The target was a RidA family protein from Alphaproteobacteria.

Target sequence: MMKRIEPNPNAQPQTHANAILSGDDLFIAGQVGIDRKTGATVDGIASQAKVALENIEAIVTTAGGGIGDVAKLTIFVADMEAFAAHAAELQGAIFSTFPDGYLPAISLIGVTALLSPEYLIEIEGHAKIDGGS

Starting minibinder: DEDEKEVRKVLKKALIEAGMSEEDAEREANGQIAAYKVTDETYDKLQKKLETSKNPEFKKMLREALAGVKERKDLFDALIAKAKQ

Folding the sequences together gives this model.
């Protein structure tokens, strides 16, 4: 049975789920740099990456897992030059997010545009929730 | 905070003097301040992870990541110090 995962209990109706848990598989929709508390897009690619990873962690935790259960991330960037200028911060954000000795499989891809021009980075993922429920 | 407001003003002014529109300069200055905050927080987290890690391969990766983040942090700290002169 598939289960919708929504980390914000006060979430407004949306056109798609933030994640779907199907058996042990958690399919995580692309997360952008929108602060969950304020609803605002944060400034800059480094800050957006940090927030997107925090949003993913909130989703996995709500599904009953932990960030170490994330098996795959796909990272979309709207501007590869901006990514290159902030590569150290993005790498650091990833290493600071995941548990000791663990990193997921990661793809990073430059795209022409994301849904809104203010989105500089978007991160989608897949997690394996061991013993989900 | 007061230091952040002063750095933002100095950055915005410098960007405008370099030929940016006021709107673009404000957006760029905001992005650089946000990047500094992420860098500062990330540096602390990576340093703590390096101190407690028991995985040799992961420690090697943490040292490389920490060095890159430290370089960015030092650059921004120098910018802040210069802006306060």
């Amino acid at each position: 049975m598939m289960k919708r995962i929504e980390p914000n209990p006060n979430a407004q109706p949306q056109t798609h789920a933030n994640a779907i848990l199907s058996g042990d598989d958690l399919f995580i929709a692309g997360q952008v740099g929108i602060d969950r508390k304020t609803g605002a897009t944060v400034d800059g690619i480094a800050s957006q990456a940090k927030v997107a990873l925090e949003n993913i962690e909130a989703i996995v935790t709500t599904a009953g897992g932990g960030i170490g259960d994330v098996a795959k991330l796909t990272i979309f960037v709207a501007d590869m030059e901006a990514f290159a200028a902030h590569a150290a911060e993005l790498q650091g954000a990833i290493f600071s997010t995941f548990p000791d000795g663990y990193l997921p499989a990661i793809s990073l891809i430059g795209v022409t545009a994301l849904l809104s021009p203010e989105y500089l980075i978007e991160i989608e993922g897949h997690a394996k929730i061991d013993g989900g429920s | 905070d007061e230091d952040e407001k002063e750095v933002r003003k100095v950055l915005k002014k410098a960007l405008i003097e370099a030929g940016m529109s006021e709107e673009d300069a404000e957006r760029e200055a905001n992005g650089q301040i946000a990047a500094y905050k992420v860098t500062d927080e990330t540096y602390d987290k990576l340093q703590k992870k390096l101190e407690t890690s028991k995985n040799p391969e992961f420690k090697k990766m943490l040292r490389e990541a920490l060095a890159g983040v430290k370089e960015r942090k030092d650059l921004f700290d120098a910018l802040i110090a210069k802006a306060k002169q």

All structures and binding changes here came from computer predictions, and none was measured.

## Round 1: L62F and G68F

In helix 3 of the binder, L62 grazed target F95 and G68 grazed target A88. Making both phenylalanine gave a much poorer predicted binder. The model could not place it reliably, perhaps because two added rings crowded the helix face. The starting design remained the template.

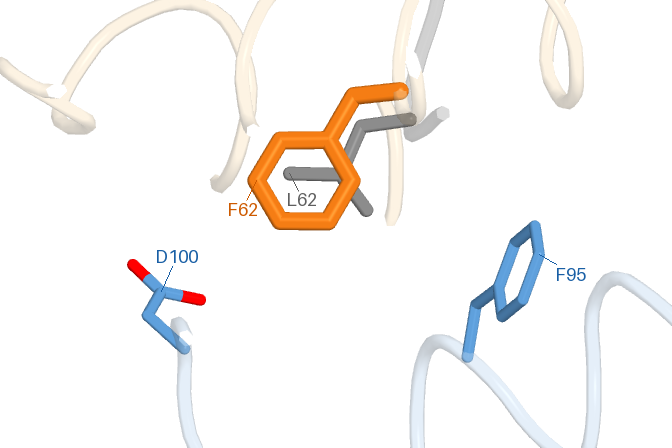
L62F near target F95 and D100, with the old side chain in gray, the new one in orange and target residues in blue. In every panel, a dashed line is a polar contact in that particular model; some don't hold up in repeat predictions, and the text doesn't count them.

## Round 2: L62A and G68W

The same two lightly touching positions became alanine and tryptophan. This too was a far poorer predicted binder, with no dependable placement. Both rounds suggested little room for a ring at 68, though losing L62 could also have been responsible.

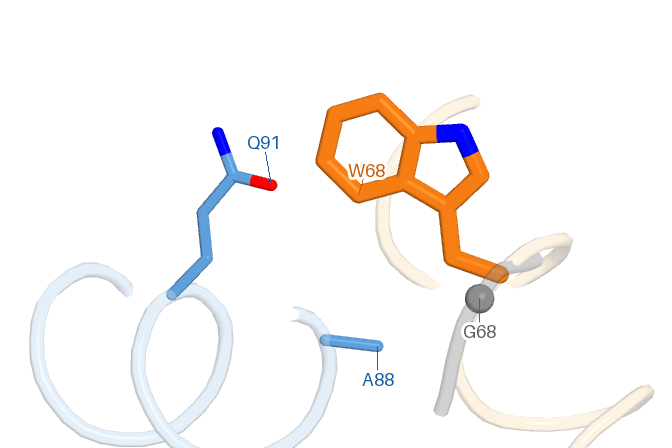
G68W beside target A88 and Q91.

## Round 3: E41Y and A65L

Binder E41, in helix 2, formed a salt bridge with target K50, while A65 in helix 3 rested against target Q91 and F95. The mutant came out a much poorer predicted binder. Its position on the target was uncertain. Tyrosine could not preserve the charge pair, a plausible cost, but leucine's part could not be separated.

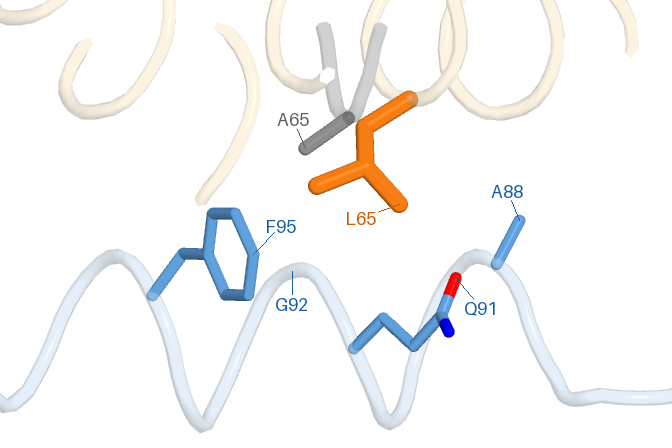
A65L among target A88, Q91, G92 and F95.

## Round 4: N30L and M61V

Binder N30, in helix 2, lay against target D43, and M61 in helix 3 against target F95 and L103. Changing both produced a poorer predicted binder, without a reliable docked structure. Leucine cannot hydrogen-bond to aspartate through its side chain, and valine has less reach than methionine, so either might have hurt.

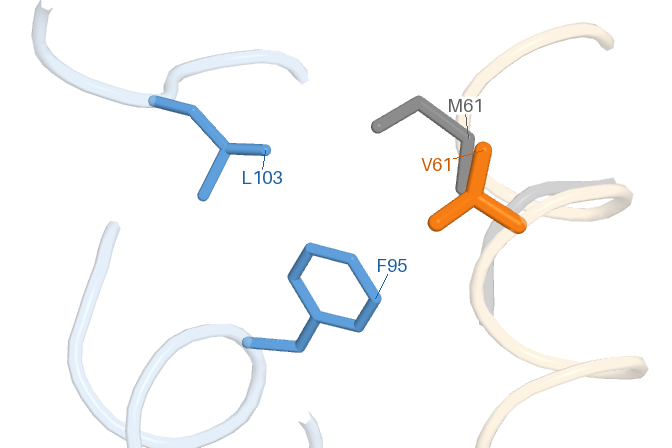
M61V near target F95 and L103.

## Round 5: K49R and A65I

Binder K49, in helix 2, touched target F95 and S96 and hydrogen-bonded to the F98 backbone; A65 met target Q91 and F95. The mutant was an essentially unchanged predicted binder and was not kept. R49 bonded to the target backbone at F95, S96 and F98 and touched D100, while I65 kept alanine's partners. Losses elsewhere, including binder R72's hydrogen bond to target H86, may have offset the gains.

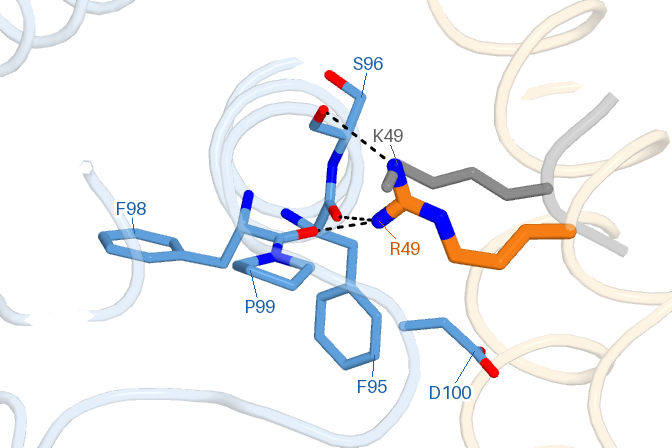
K49R with target F95, S96, F98, P99 and D100.

## Round 6: T39G

Binder T39, in helix 2, only brushed target E89. Glycine here made a far better predicted binder, which became the template. G39 still hardly met E89, but binder A35 now reached target H86 and E89, and binder V38 reached E89. Removing the side chain probably let the helix settle closer, outweighing the contacts that binder loop residues 53–55 lost with target D100 and G101.

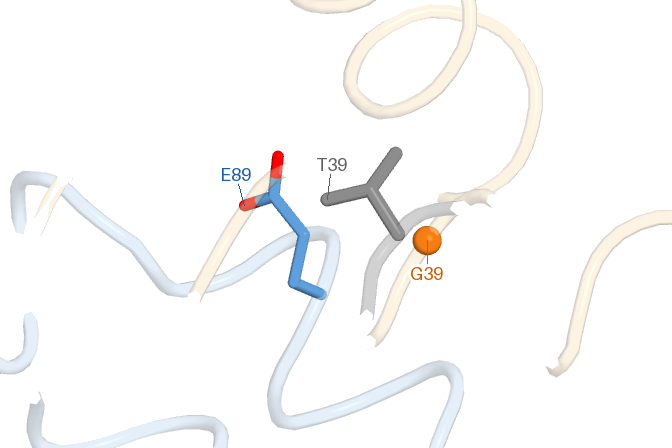
T39G next to target E89.

## Round 7: T42A

Binder T42, one turn farther along helix 2, sat against target G92 and S96. With alanine, the design was a poorer predicted binder and was dropped. A42 held only G92, and binder K49 and F58 lost touch with target F95, although F58 gained D100 and G101. Threonine's extra bulk apparently helped seat this template.

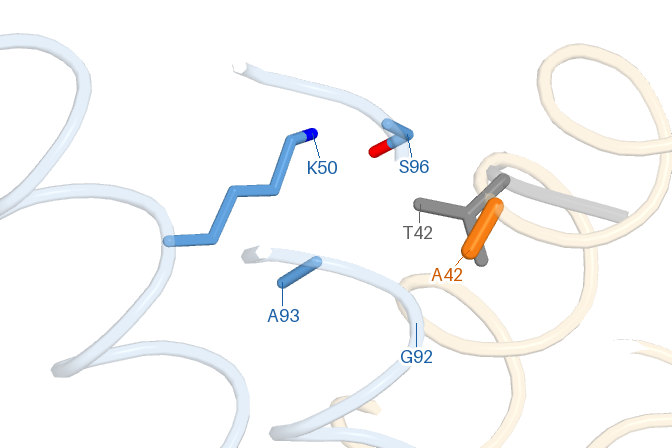
T42A with target K50, G92, A93 and S96.

## Round 8: F58Y and V69L

In the binder's helix 3, F58 contacted target F95 and L103, and V69 contacted target A88 and E89. The pair yielded a better predicted binder and entered the template. Y58 kept F95 and traded L103 for D100 and G101, while L69 kept valine's partners. Tyrosine's hydroxyl may have suited the polar loop, or leucine may have filled its space better.

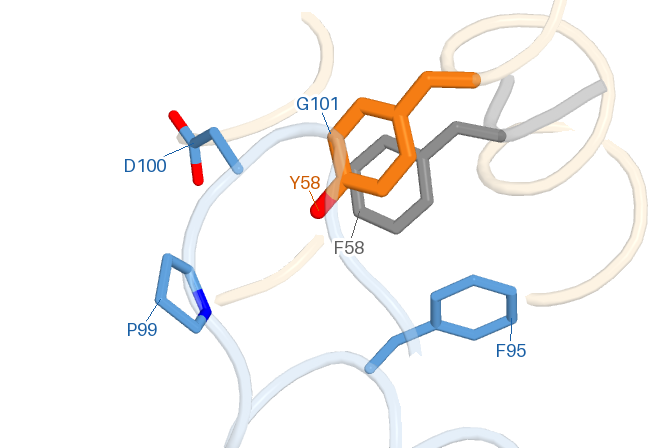
F58Y with target F95, P99, D100 and G101, the old binder overlaid on the new pose.

## Round 9: T42A and R72V

Binder T42 still lay on target G92 and S96. R72, in helix 3, formed a salt bridge with target E89 and a hydrogen bond to the A85 backbone. A better predicted binder resulted, and both mutations were carried forward. A42 again touched only G92, while V72 gave up the polar bonds for contact with target A88. Since T42A alone had hurt, a compact nonpolar fit at 72 was the likelier benefit, though the template had also changed since that test.

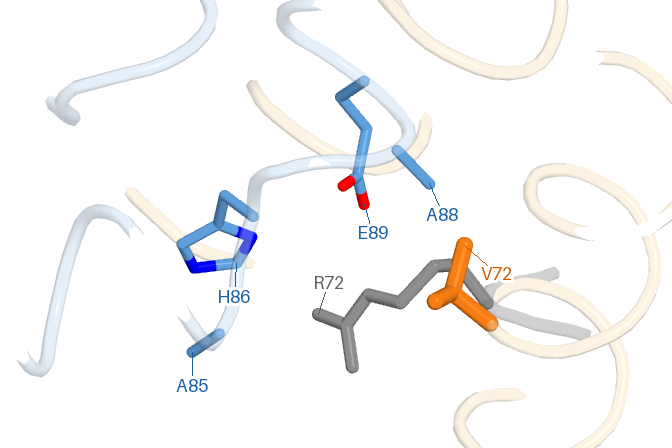
R72V near target A85, H86, A88 and E89.

## Round 10: L62A

Binder L62 now leaned on target F95. Shortening it left a poorer predicted binder, so leucine stayed. A62 had no lasting target contact, and binder K49 lost its salt bridge with target D100, despite new hydrogen bonds nearby. Leucine probably covered the aromatic ring and helped position its neighbours.

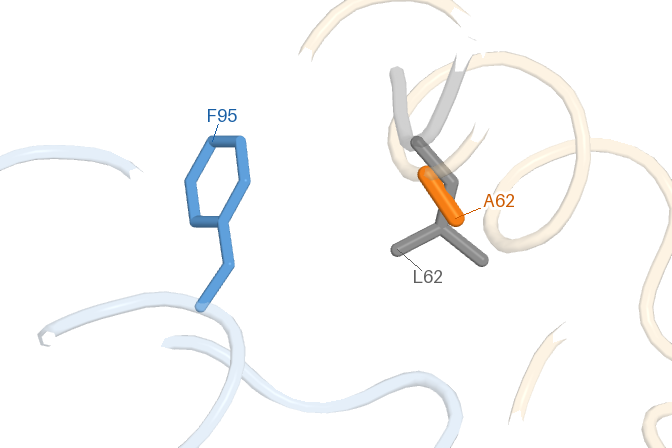
L62A opposite target F95.

## Round 11: L62E and L69R

Binder L62 touched target F95, and L69 touched target A88 and E89. The charged replacements made a much poorer predicted binder, which the model could not dock with confidence. Charges beside nonpolar F95 and A88 were likely costly, even with E89 nearby as a possible partner for arginine.

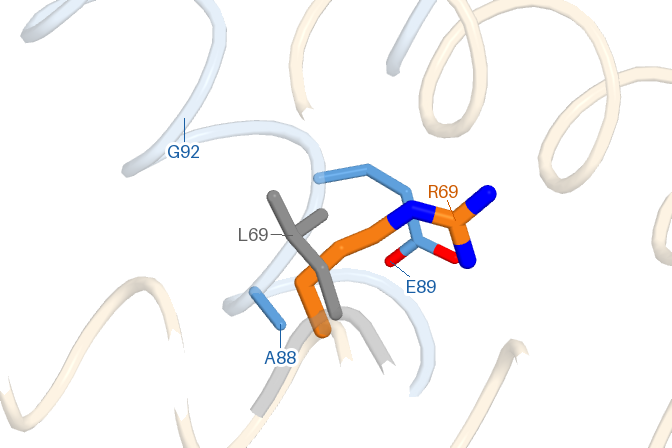
L69R near target A88, E89 and G92.

## Round 12: T52R and A65V

Binder T52, at the end of helix 2, skimmed target D100, and A65 lay against target Q91 and F95. This combination was a better predicted binder and became the template. R52 formed a salt bridge with D100, binder K49 added contact there, and V65 kept alanine's partners. The new charge pair was a plausible reason, though valine may also have fitted more snugly.

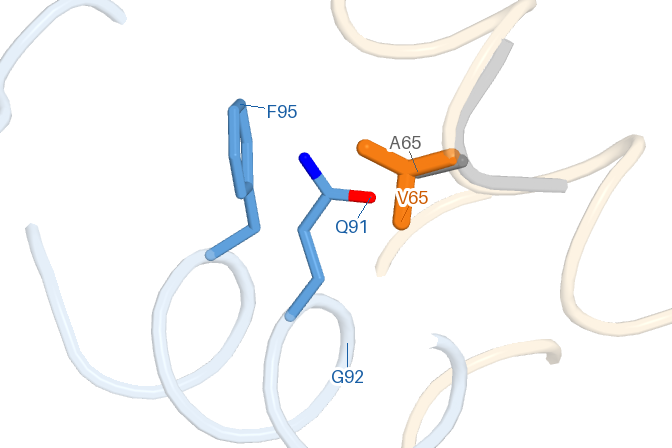
A65V against target Q91, G92 and F95.

## Round 13: Q32E and L62A

Binder Q32, in helix 2, had no regular target partner, and L62 touched target F95 only lightly in this template. Together the mutations gave a poorer predicted binder and were discarded. E32 hydrogen-bonded to target H86 and A62 still grazed F95, but binder K49 and R52 both lost their salt bridges with target D100. The echo of round 10 suggested that L62 supported those bridges indirectly.

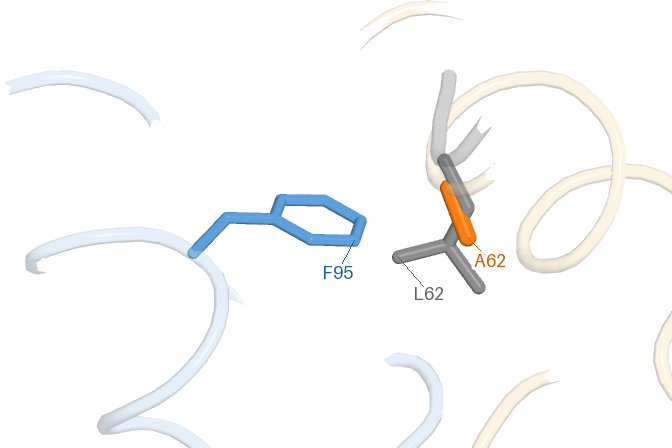
L62A near target F95.

## Round 14: D1S and L62A

Binder D1, at the N-terminus, was clear of the target, while L62 just reached target F95. The outcome was a far poorer predicted binder. S1 made no lasting contact, A62 grazed F95, and both D100 salt bridges disappeared again, further implicating L62A. The contacts did not explain why the drop exceeded that of round 13.

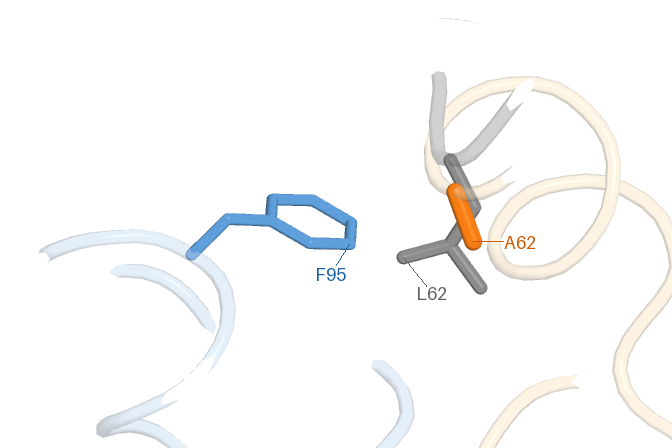
L62A facing target F95.

## Round 15: K5E

Binder K5, in helix 1, had no steady partner on the target. Reversing its charge made neither a better nor a poorer predicted binder, and the template stood. E5 also stayed off the interface, probably too distant to matter.

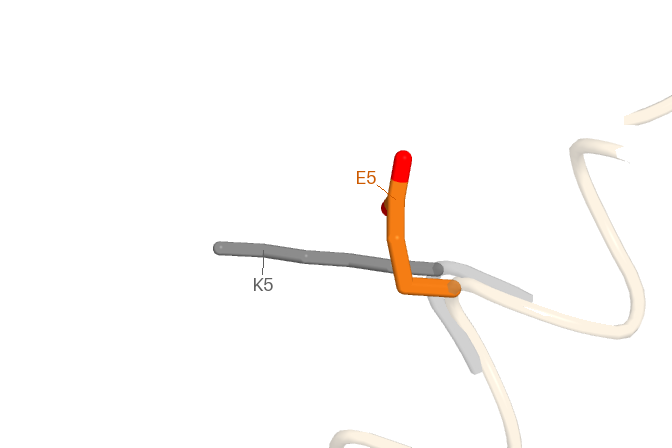
K5E, with no target residue close enough to draw.

## Round 16: E4D and E57R

Neither binder E4 in helix 1 nor E57 in helix 3 held a target contact. The mutant was a comparable predicted binder and was not adopted. Neither replacement found a partner, which likely explained the lack of effect.

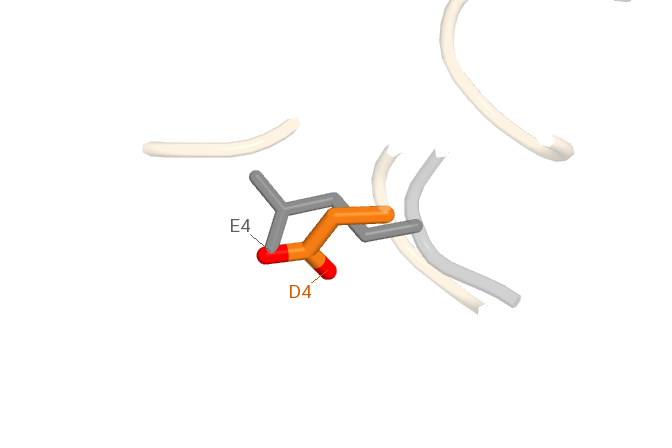
E4D, with no target residue within drawing range.

## The final design and what the target favors

The round 12 template was the best overall and a far better predicted binder than the start, with a confidently modelled interface. It carried T39G, T42A, T52R, F58Y, A65V, L69, and V72, the last two from V69L and R72V.

Final sequence: DEDEKEVRKVLKKALIEAGMSEEDAEREANGQIAAYKVGDEAYDKLQKKLERSKNPEYKKMLREVLAGLKEVKDLFDALIAKAKQ

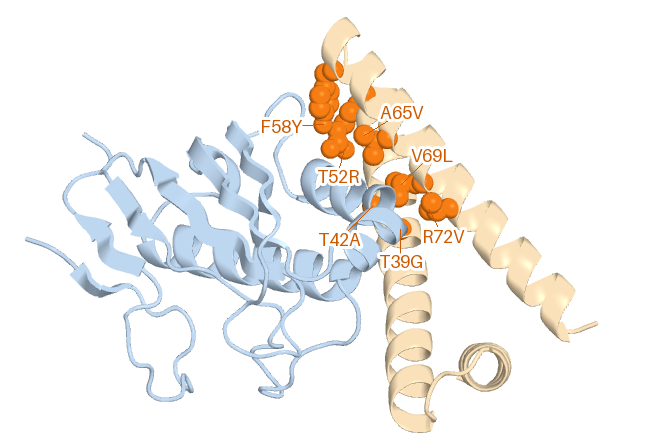
The final complex, with the target in pale blue, the binder in pale orange and side chains changed from the start as orange spheres.

The predictions favored a nonpolar face surrounding target F95, built from binder L46, Y58, M61, L62 and V65, and extended over target A88 by L69 and V72. Glycine at binder 39, the clearest single gain, appeared to let A35 and V38 approach target E89. Alanine at binder 42 succeeded only alongside R72V.

At the edges, the favored designs had complementary polar groups: binder N30 at target D43, binder E41 at target K50, and binder K49 and R52 at target D100.

The predictions argued most directly against shortening binder L62, even where its own contact looked slight. Rings at binder 68, charges at 62 and 69, and the pairs E41Y/A65L and N30L/M61V also fared poorly, though these mutations were never tested singly. Changes at binder 4, 5 and 57, off the interface, offered no predicted gain.